# Design review: an antibody Fv against a catechol 2,3-dioxygenase-like enzyme

The target is a catechol 2,3-dioxygenase-like lactoylglutathione lyase family enzyme from Alphaproteobacteria.

Target sequence: MKRAFTNILTDDVDGTASFYESLLGLRRSGDFGWFVLLAHPDMPAFELGVLDNSHETIPSGHDALPGGTMLTFVVDAVEAIHKTASELGVEIVQAPTDLSYGQRRVLLRDPNGTLVDVSAPIR

Starting Fv, numbered sequentially along each chain: VH: QVQLVQSGAEVKKPGASVKVSCKASGYTSTKNHAHWVRQAPGQGLEWMGRITVSIGITKYAPRLQDRVTMTRDTSTSTVYMELSSLRSEDTAVYYCARQDKKDRLYWGQGTTVTVSS VL: DVVMTQSPLSLPVTLGQPASISCKSSQSVLKILGVTMLNWFQQRPGQSPRRLIYWASKRDSGVPDRFSGSGSGTDFTLKISRVEAEDVGVYYCMQEGHFTWTFGQGTRLEIK

Structure prediction before any mutation:
């Protein structure tokens, strides 16, 4: 195996990429219009792809918007991201909540309906 | 049908600036990249940079980074390229090129910029 | 920085004969989601450039099937199976980097 990452299929590549850039500090490491590659400066192996669902490389019948997935990002503290999400009008599915597995979590929804779990260790 | 129409020819003196426009018709989305490419007389194509039209983010060729600015006006479907501190070697035809969301590529007709004293 | 080197720079061809243009990259051309980010352009005299080939081998819309692209890694070729008078012009390869475009120096095709 040489490389693995998730692609978010979307009809709004730039809007989707901007969501992750603005809230999670991701940065574009490649931008081809129909495909944007996102990275984080502190995580050199991390990649997240944003791929236009109308692109000809996607087989017919497999262009649906994301469903049945949740993306998890572990951060130092969730409160700054919760505040930024509120200011930007991002859908907050669940306000910051301490969960039994030792994480404080805020649940957001990206422009395509994907659940985004932003979590921090409790203490 | 997408059509890109660029502003008219310009004659400039060294040290001046030029701003070239490129207006798209037939687009229903502002989510494409716009690229600028220039061609000096008798020379090849040189990529100058690009702008992500929907959000205004730019990337410039390193040789031009200190002198080039690209902007857009989404209300008129127009992108702009401004080149400052003009030199005689900036004499060229300036092209805009835009990709739609299906990765089709369209070119403007070109704008001749002449820099002479 | 990536350098794209074309050969030949001048290509006189007899009408109806094949033509072949080489493009070599100083670095391996990006492969993104399984596709090679290498393009070929035609510029007819006095006209804007026109894309002929993308992804190294895929013909753009409206491009005649006498044009074909091939290659991978650092070595790429544009072929015209039977040159027609309308094919006169300059041909450029171009690679797409993560944010940038890089053109080859061009190949001038002329009818002899």
């Amino acid at each position: 195996m040489k490389r693995a990452f998730t692609n978010i299929l979307t009809d709004d590549v730039d809007g989707t990429a901007s969501f992750y850039e603005s809230l999670l500090g991701l940065r574009r490491s490649g931008d081809f219009g129909w495909f944007v590659l996102l990275a984080h400066p502190d995580m050199p192996a991390f990649e997240l792809g944003v791929l236009d669902n109308s692109h000809e490389t996607i087989p017919s019948g497999h262009d649906a918007l994301p469903g049945g997935t949740m993306l998890t990002f572990v951060v130092d503290a969730v409160e700054a991201i919760h505040k930024t999400a509120s200011e930007l009008g991002v859908e907050i599915v669940q306000a910051p909540t301490d969960l039994s597995y030792g994480q404080r979590r805020v649940l957001l929804r990206d422009p395509n309906g994907t659940l985004v779990d932003v979590s921090a260790p409790i203490r | 049908q997408v059509q890109l129409v660029q502003s008219g020819a310009e004659v400039k003196k060294p040290g001046a600036s030029v701003k070239v426009s490129c207006k798209a018709s037939g687009y229903t989305s502002t989510k494409n990249h716009a690229h600028w490419v220039r061609q000096a007389p008798g020379q090849g194509l040189e990529w100058m940079g690009r702008i992500t039209v929907s959000i205004g983010i730019t990337k410039y060729a390193p040789r031009l980074q200190d002198r080039v600015t690209m902007t857009r006006d989404t209300s008129t479907s127009t992108v702009y390229m401004e080149l400052s501190s003009l030199r005689s070697e900036d004499t060229a035809v300036y092209y805009c090129a835009r990709q739609d969301k299906k990765d089709r590529l369209y070119w403007g007709q070109g704008t001749t910029v002449t820099v002479s004293s | 920085d990536v350098v794209m080197t074309q050969s030949p720079l001048s290509l006189p061809v007899t009408l109806g004969q094949p033509a072949s243009i080489s493009c070599k990259s100083s670095q391996s051309v990006l492969k993104i989601l399984g596709v090679t980010m290498l393009n070929w352009f035609q510029q007819r005299p006095g006209q804007s450039p026109r894309r002929l080939i993308y992804w190294a081998s895929k013909r753009d819309s409206g491009v005649p099937d006498r044009f074909s692209g091939s290659g991978s890694g650092t070595d790429f070729t544009l072929k015209i199976s039977r040159v027609e008078a309308e094919d006169v012009g300059v041909y450029y390869c171009m690679q797409e980097g993560h944010f940038t475009w890089t053109f080859g120096q061009g190949t001038r095709l002329e009818i002899k």

All structures here are predicted, and every change in binding is a computational model's judgment of those structures rather than a measurement.

## 1. VH S54H and VL L33M

The variant with VH S54H and VL L33M ranks about level with the start, which remains the running best. VH Ser54 hydrogen-bonds to target Asp14, whereas histidine only grazes it. At VL 33, methionine keeps leucine's packing against target Trp34 and Phe35 but exchanges Leu51 for Phe5 and Asn7. VL His98 also gains contact with target Phe32. These gains and losses may roughly cancel.

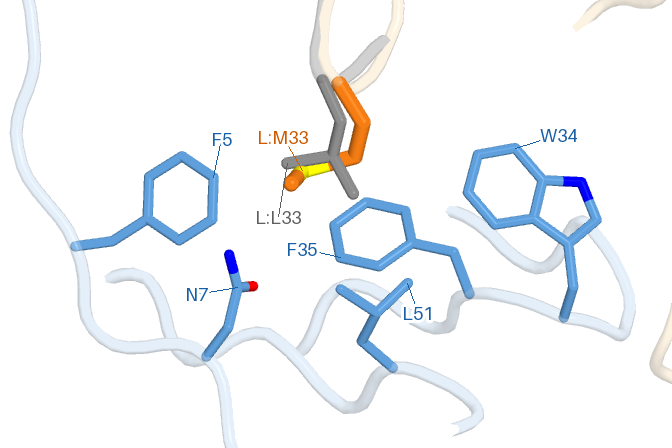
VL L33M, with the old side chain in gray, the new one in orange, and target Phe5, Asn7, Trp34, Phe35 and Leu51 in blue. These views use one predicted model apiece and draw its polar contacts as dashes; the text follows the consensus of the predictions, so the two can differ.

## 2. VL L30M

VL L30M ranks worse than the running best and is dropped. Leucine rests against target Phe32, and its branched shape may suit that ring better than a flexible methionine does. The variant has no reliable modelled pose, so this explanation is tentative.

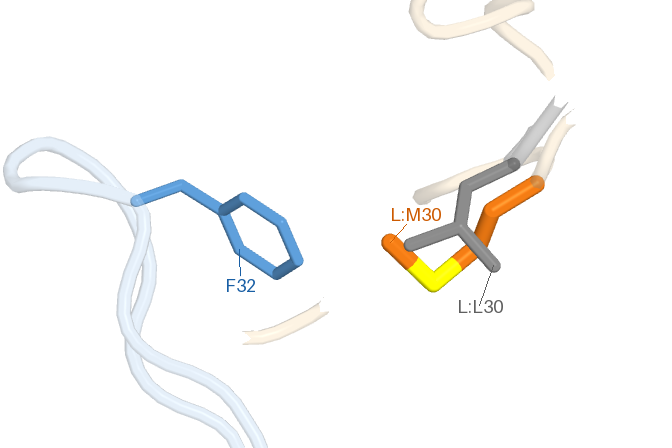
VL L30M beside target Phe32.

## 3. VH I55V and VH D103G

Together, VH I55V and VH D103G leave predicted binding essentially unchanged, and neither is kept. VH Ile55 only brushes target Ser18 and Arg28, and the shorter valine brushes Ser18 alone. Glycine removes the packing of VH Asp103 against target Trp34, while VH Lys31 stops packing against target Asp12. These contacts appear to contribute little.

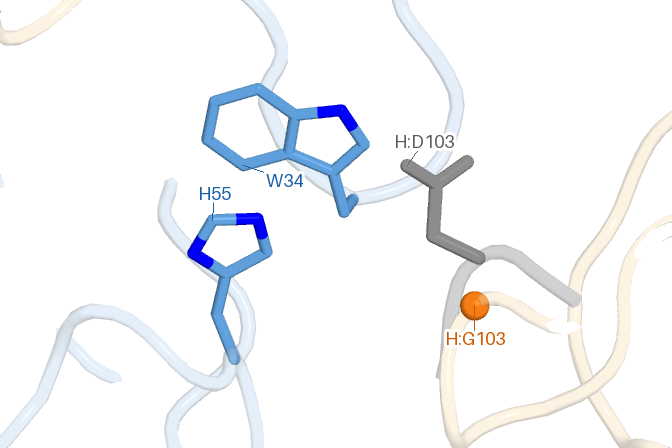
VH D103G with target Trp34 and His55.

## 4. VL L33I and VL F99S

With VL L33I and VL F99S, predicted binding is far weaker, so the start stays in place. VL Leu33 lies against target Trp34, Phe35 and Leu51, and VL Phe99 covers the target stretch from Arg28 to Asp31. Serine would give up most of that cover, and isoleucine branches closer to the backbone than leucine. Either could hurt, but the replacements are not tested separately and the variant cannot be placed with confidence.

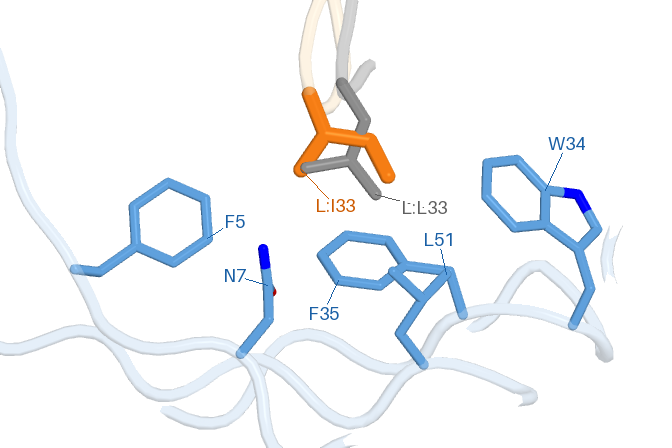
VL L33I among target Phe5, Asn7, Trp34, Phe35 and Leu51.

## 5. VH K101R

VH K101R outperforms the start in silico and becomes the running best. Lysine at this CDR-H3 position makes only glancing contacts. Arginine packs against target Asp11, forms a salt bridge with Asp52, and hydrogen-bonds to Asn53 and Ser54. Its broad guanidinium group can engage several partners at once, which probably explains its fit to this acidic, polar patch. Elsewhere, VL Ile32 gains packing with target Trp34, and VH Lys31 loses its packing with target Asp12.

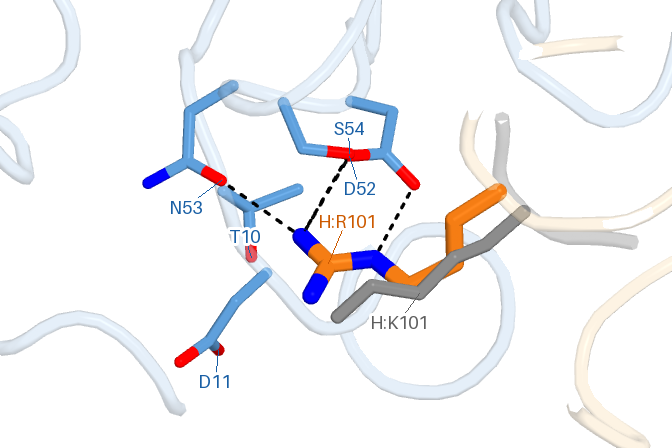
VH K101R with target Thr10, Asp11, Asp52, Asn53 and Ser54.

## 6. VH H33Q

The VH H33Q variant ranks far worse, and histidine stays. In the running best, this CDR-H1 residue hydrogen-bonds to target Asp31 and the backbone of Gly33, and also packs against Gly33. Glutamine can form hydrogen bonds too, so the loss suggests that the ring's fixed geometry matters. No dependable pose is available to confirm this.

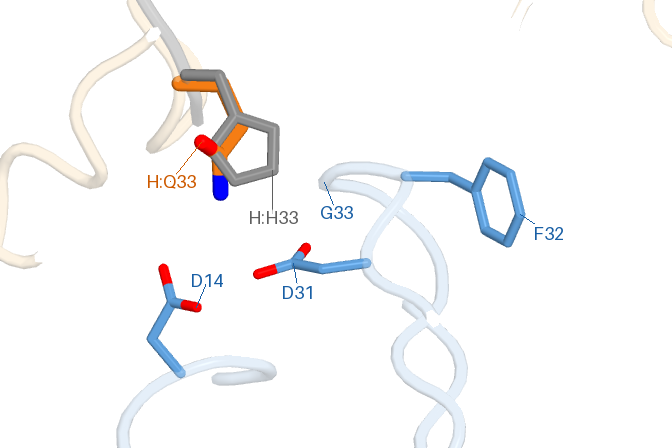
VH H33Q, laid onto the earlier design's pose, with target Asp14, Asp31, Phe32 and Gly33.

## 7. VH R50K and VL H98L

Predicted binding is stronger with VH R50K and VL H98L, and both carry forward. At VH 50, lysine keeps the hydrogen bond to the backbone of target Asp31 but loses arginine's salt bridge and packing. At VL 98, leucine does what histidine does, resting on target Gly30 and bonding backbone to backbone with Asp31. VH His33 loses its bond to target Gly33, and VL Ile32 its contact with target Trp34. The contacts do not explain the gain, and neither replacement can be credited alone.

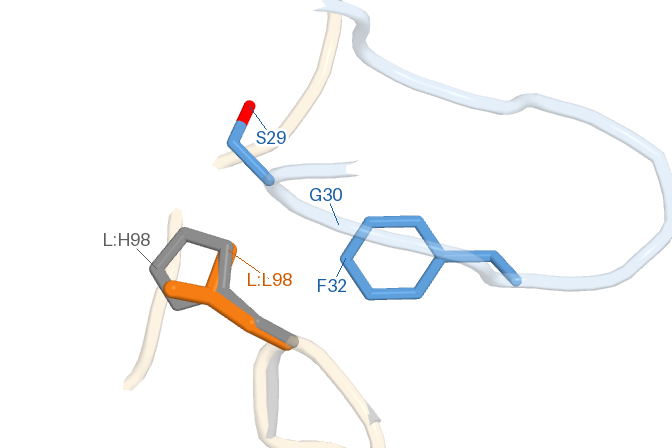
VL H98L near target Ser29, Gly30 and Phe32.

## 8. VH K50Y and VL V35L

Combining VH K50Y with VL V35L ranks better and gives the new running best. Tyrosine gives up lysine's backbone hydrogen bond and only skims target Asp31. VL Val35 has no steady contact, whereas the longer leucine just reaches target Trp34 and Thr57. VH His33 also gains packing against target Phe32. Fuller nonpolar coverage of this target loop may help, though the new side chains' contacts are light and their effects cannot be separated.

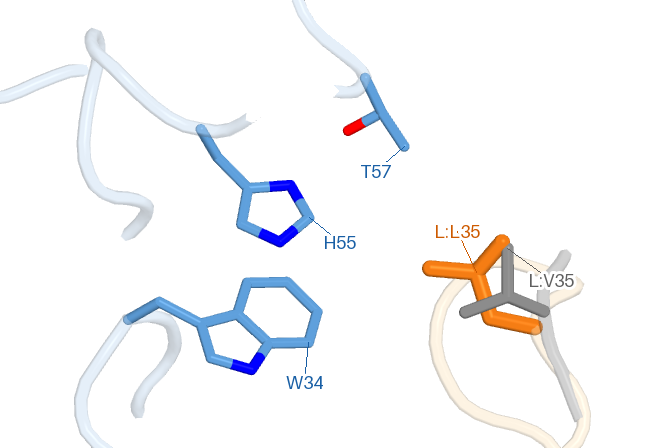
VL V35L with target Trp34, His55 and Thr57.

## 9. VH N32H and VL I32Y

The pair VH N32H and VL I32Y underperforms in silico and is set aside. VH Asn32 only grazes target Gly33 and Trp34, while histidine packs against Val13 and Gly33 and hydrogen-bonds to Asp52 and the Gly33 backbone. At VL 32, tyrosine keeps target Phe35, adds packing with Arg3 and Leu37, and bonds to Arg3 and Glu47. However, it loses target Phe32, and VL Leu33 loses target Phe5. The added polar contacts may not repay the cost of shedding water and losing hydrophobic packing.

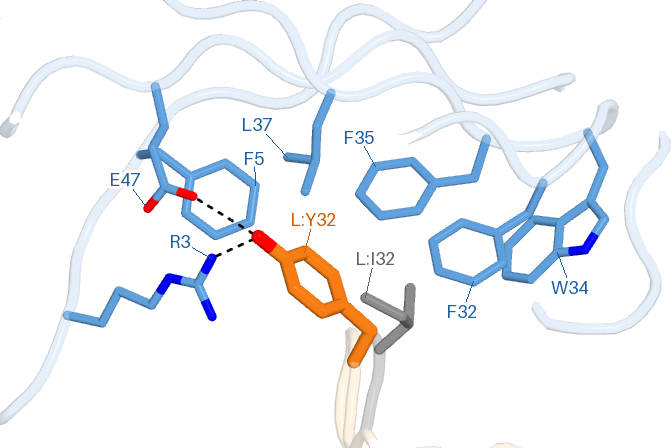
VL I32Y with target residues including Arg3, Phe32, Phe35, Leu37 and Glu47.

## 10. VH I57L and VL Y54K

VH I57L with VL Y54K outperforms the running best in silico and takes its place. In CDR-H2, leucine packs against target Arg28, which isoleucine hardly reaches. At VL framework position 54, lysine replaces tyrosine's hydrogen bond and packing with a salt bridge to the same partner, target Glu56. VL Leu35 settles against target Trp34, while VL Leu30 loses its packing with target Phe32. The charge pairing, the closer fit at Arg28, or both could account for the gain.

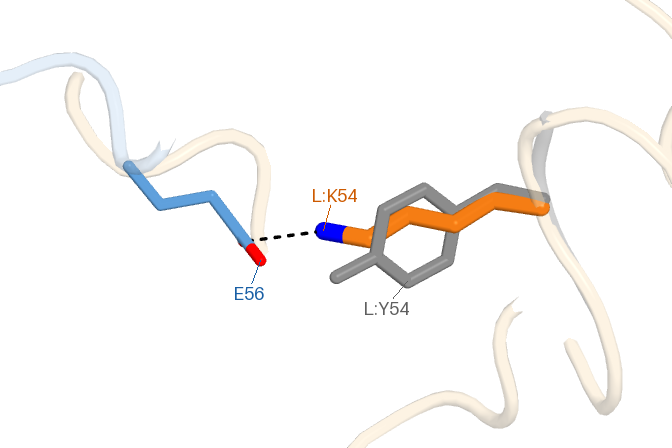
VL Y54K beside target Glu56.

## 11. VH L57Q and VL M37V

Predicted binding weakens with VH L57Q and VL M37V, so neither is retained. Glutamine trades leucine's packing against target Arg28 for a hydrogen bond. Valine, shorter than methionine, loses target Phe32. VH Arg101 also stops packing against target Asp52. These losses seem to outweigh new contacts between VH Thr52 and target Asp14, and between VL Ile32 and target Trp34.

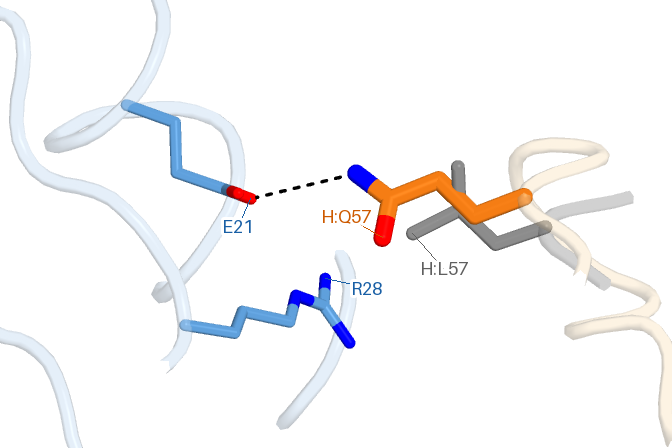
VH L57Q with target Glu21 and Arg28.

## 12. VH L57Y and VL M37L

The variant carrying VH L57Y and VL M37L ranks worse, leaving the running best unchanged. Tyrosine still lies against target Arg28, and leucine still meets target Phe32. VH Tyr50 even gains packing and a hydrogen bond with target Asp31, and VH Thr52 reaches target Asp14. Nothing in these contacts accounts for the decline.

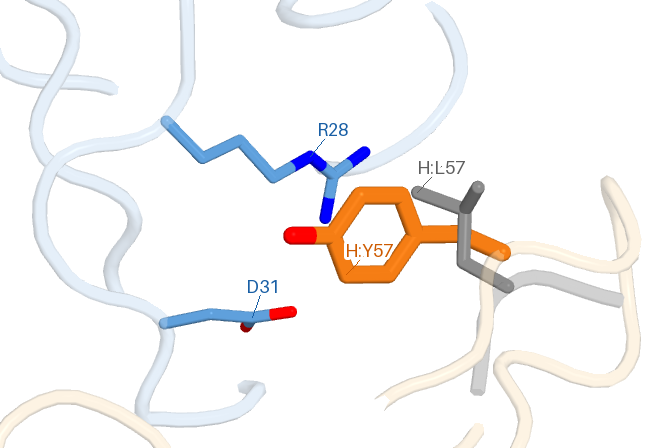
VH L57Y with target Arg28 and Asp31.

## 13. VH L57K and VL F99Y

VH L57K plus VL F99Y underperforms in silico and is not kept. Lysine makes only passing contact with target Glu21 and Arg28, and brings a positive charge near that arginine. At VL 99, tyrosine preserves packing along target Ser29 to Asp31, but bonds to the Arg28 backbone instead of packing against that residue. Both positions thus lose their packing with Arg28, a plausible cause of the drop.

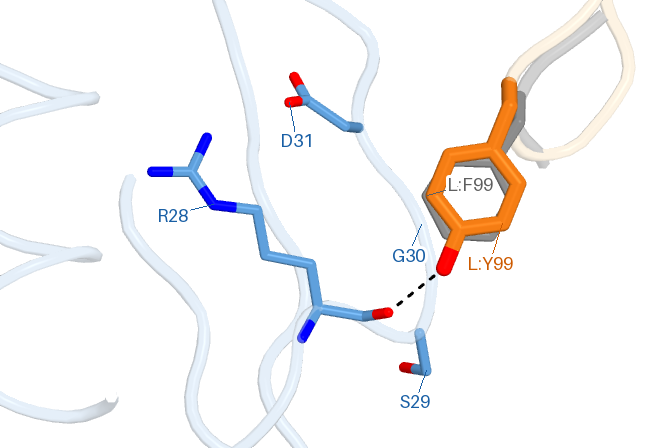
VL F99Y along target Arg28, Ser29, Gly30 and Asp31.

## 14. VL L98D

On its own, VL L98D weakens predicted binding, and leucine stays. Aspartate retains the contact with target Gly30 and the backbone hydrogen bond to Asp31. Packing against target Phe32 shifts from VL Met37 to VL Leu30. Since histidine, leucine and aspartate all make the backbone bond, the likelier problem is a negative charge near target Asp31.

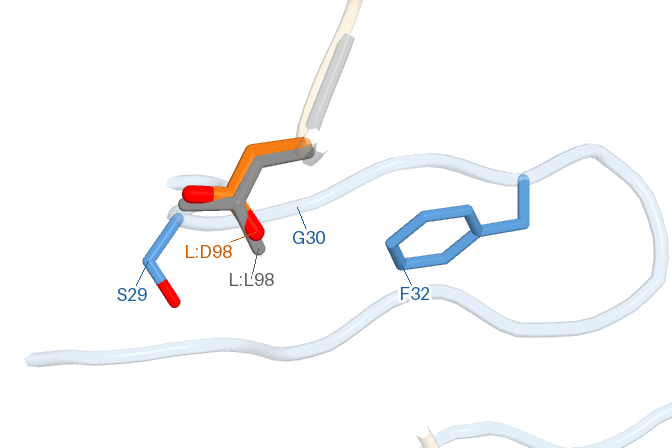
VL L98D near target Ser29, Gly30 and Phe32.

## 15. VH Y50E

VH Y50E ranks far worse than the running best and is rejected. Where tyrosine lightly touches target Asp31, glutamate puts a like charge close to it. Repulsion is the probable cause, consistent with arginine, lysine and tyrosine all being tolerated here. Packing against target Asp14 passes from VH Ile55 to VH Thr52, and VH Asp103 gains target Trp34, without rescuing the variant.

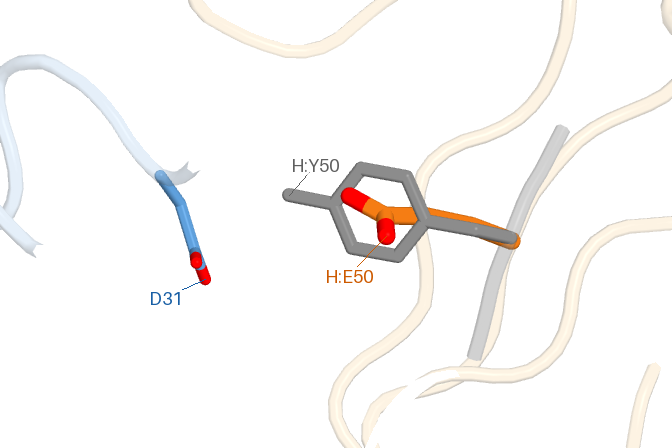
VH Y50E beside target Asp31.

## The overall best design

Variant 10 is the overall best. It carries VH R50Y, I57L and K101R with VL V35L, Y54K and H98L, ranks far better than the start, and has a confidently predicted interface.

Final sequence: VH: QVQLVQSGAEVKKPGASVKVSCKASGYTSTKNHAHWVRQAPGQGLEWMGYITVSIGLTKYAPRLQDRVTMTRDTSTSTVYMELSSLRSEDTAVYYCARQDRKDRLYWGQGTTVTVSS VL: DVVMTQSPLSLPVTLGQPASISCKSSQSVLKILGLTMLNWFQQRPGQSPRRLIKWASKRDSGVPDRFSGSGSGTDFTLKISRVEAEDVGVYYCMQEGLFTWTFGQGTRLEIK

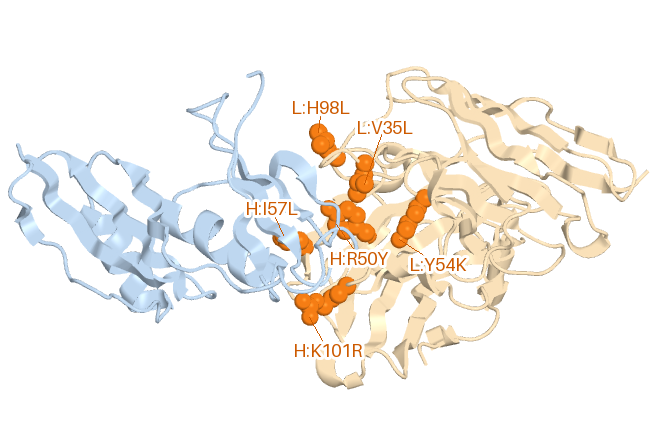
The final complex, with the target in pale blue, the binder in pale orange, and side chains that differ from the start as orange spheres.

## What this target wants from a binder

Along target Arg28 to Gly33, the predictions favor histidine at VH 33 to hydrogen-bond with Asp31, and uncharged neighbors such as VH Tyr50 and VL Leu98. They also favor VH Leu57 and VL Phe99 for packing against target Arg28, although that evidence comes from paired replacements.

For the hydrophobic surface around target Phe32, Trp34 and Phe35, the modelled preference is for nonpolar, nonaromatic side chains: VL Ile32, Leu33, Leu35 and Met37, with leucine retained at VL 30.

Positive charge is favored at two acidic sites, with VH Arg101 at target Asp52, and VL Lys54 and Lys58 at target Glu56. VL Trp55 adds packing along target His55 to Thr57.

The predictions argue against acidic side chains at VH 50 or VL 98, against glutamine at VH 33 and, more tentatively, against trading hydrophobic packing for extra hydrogen bonds.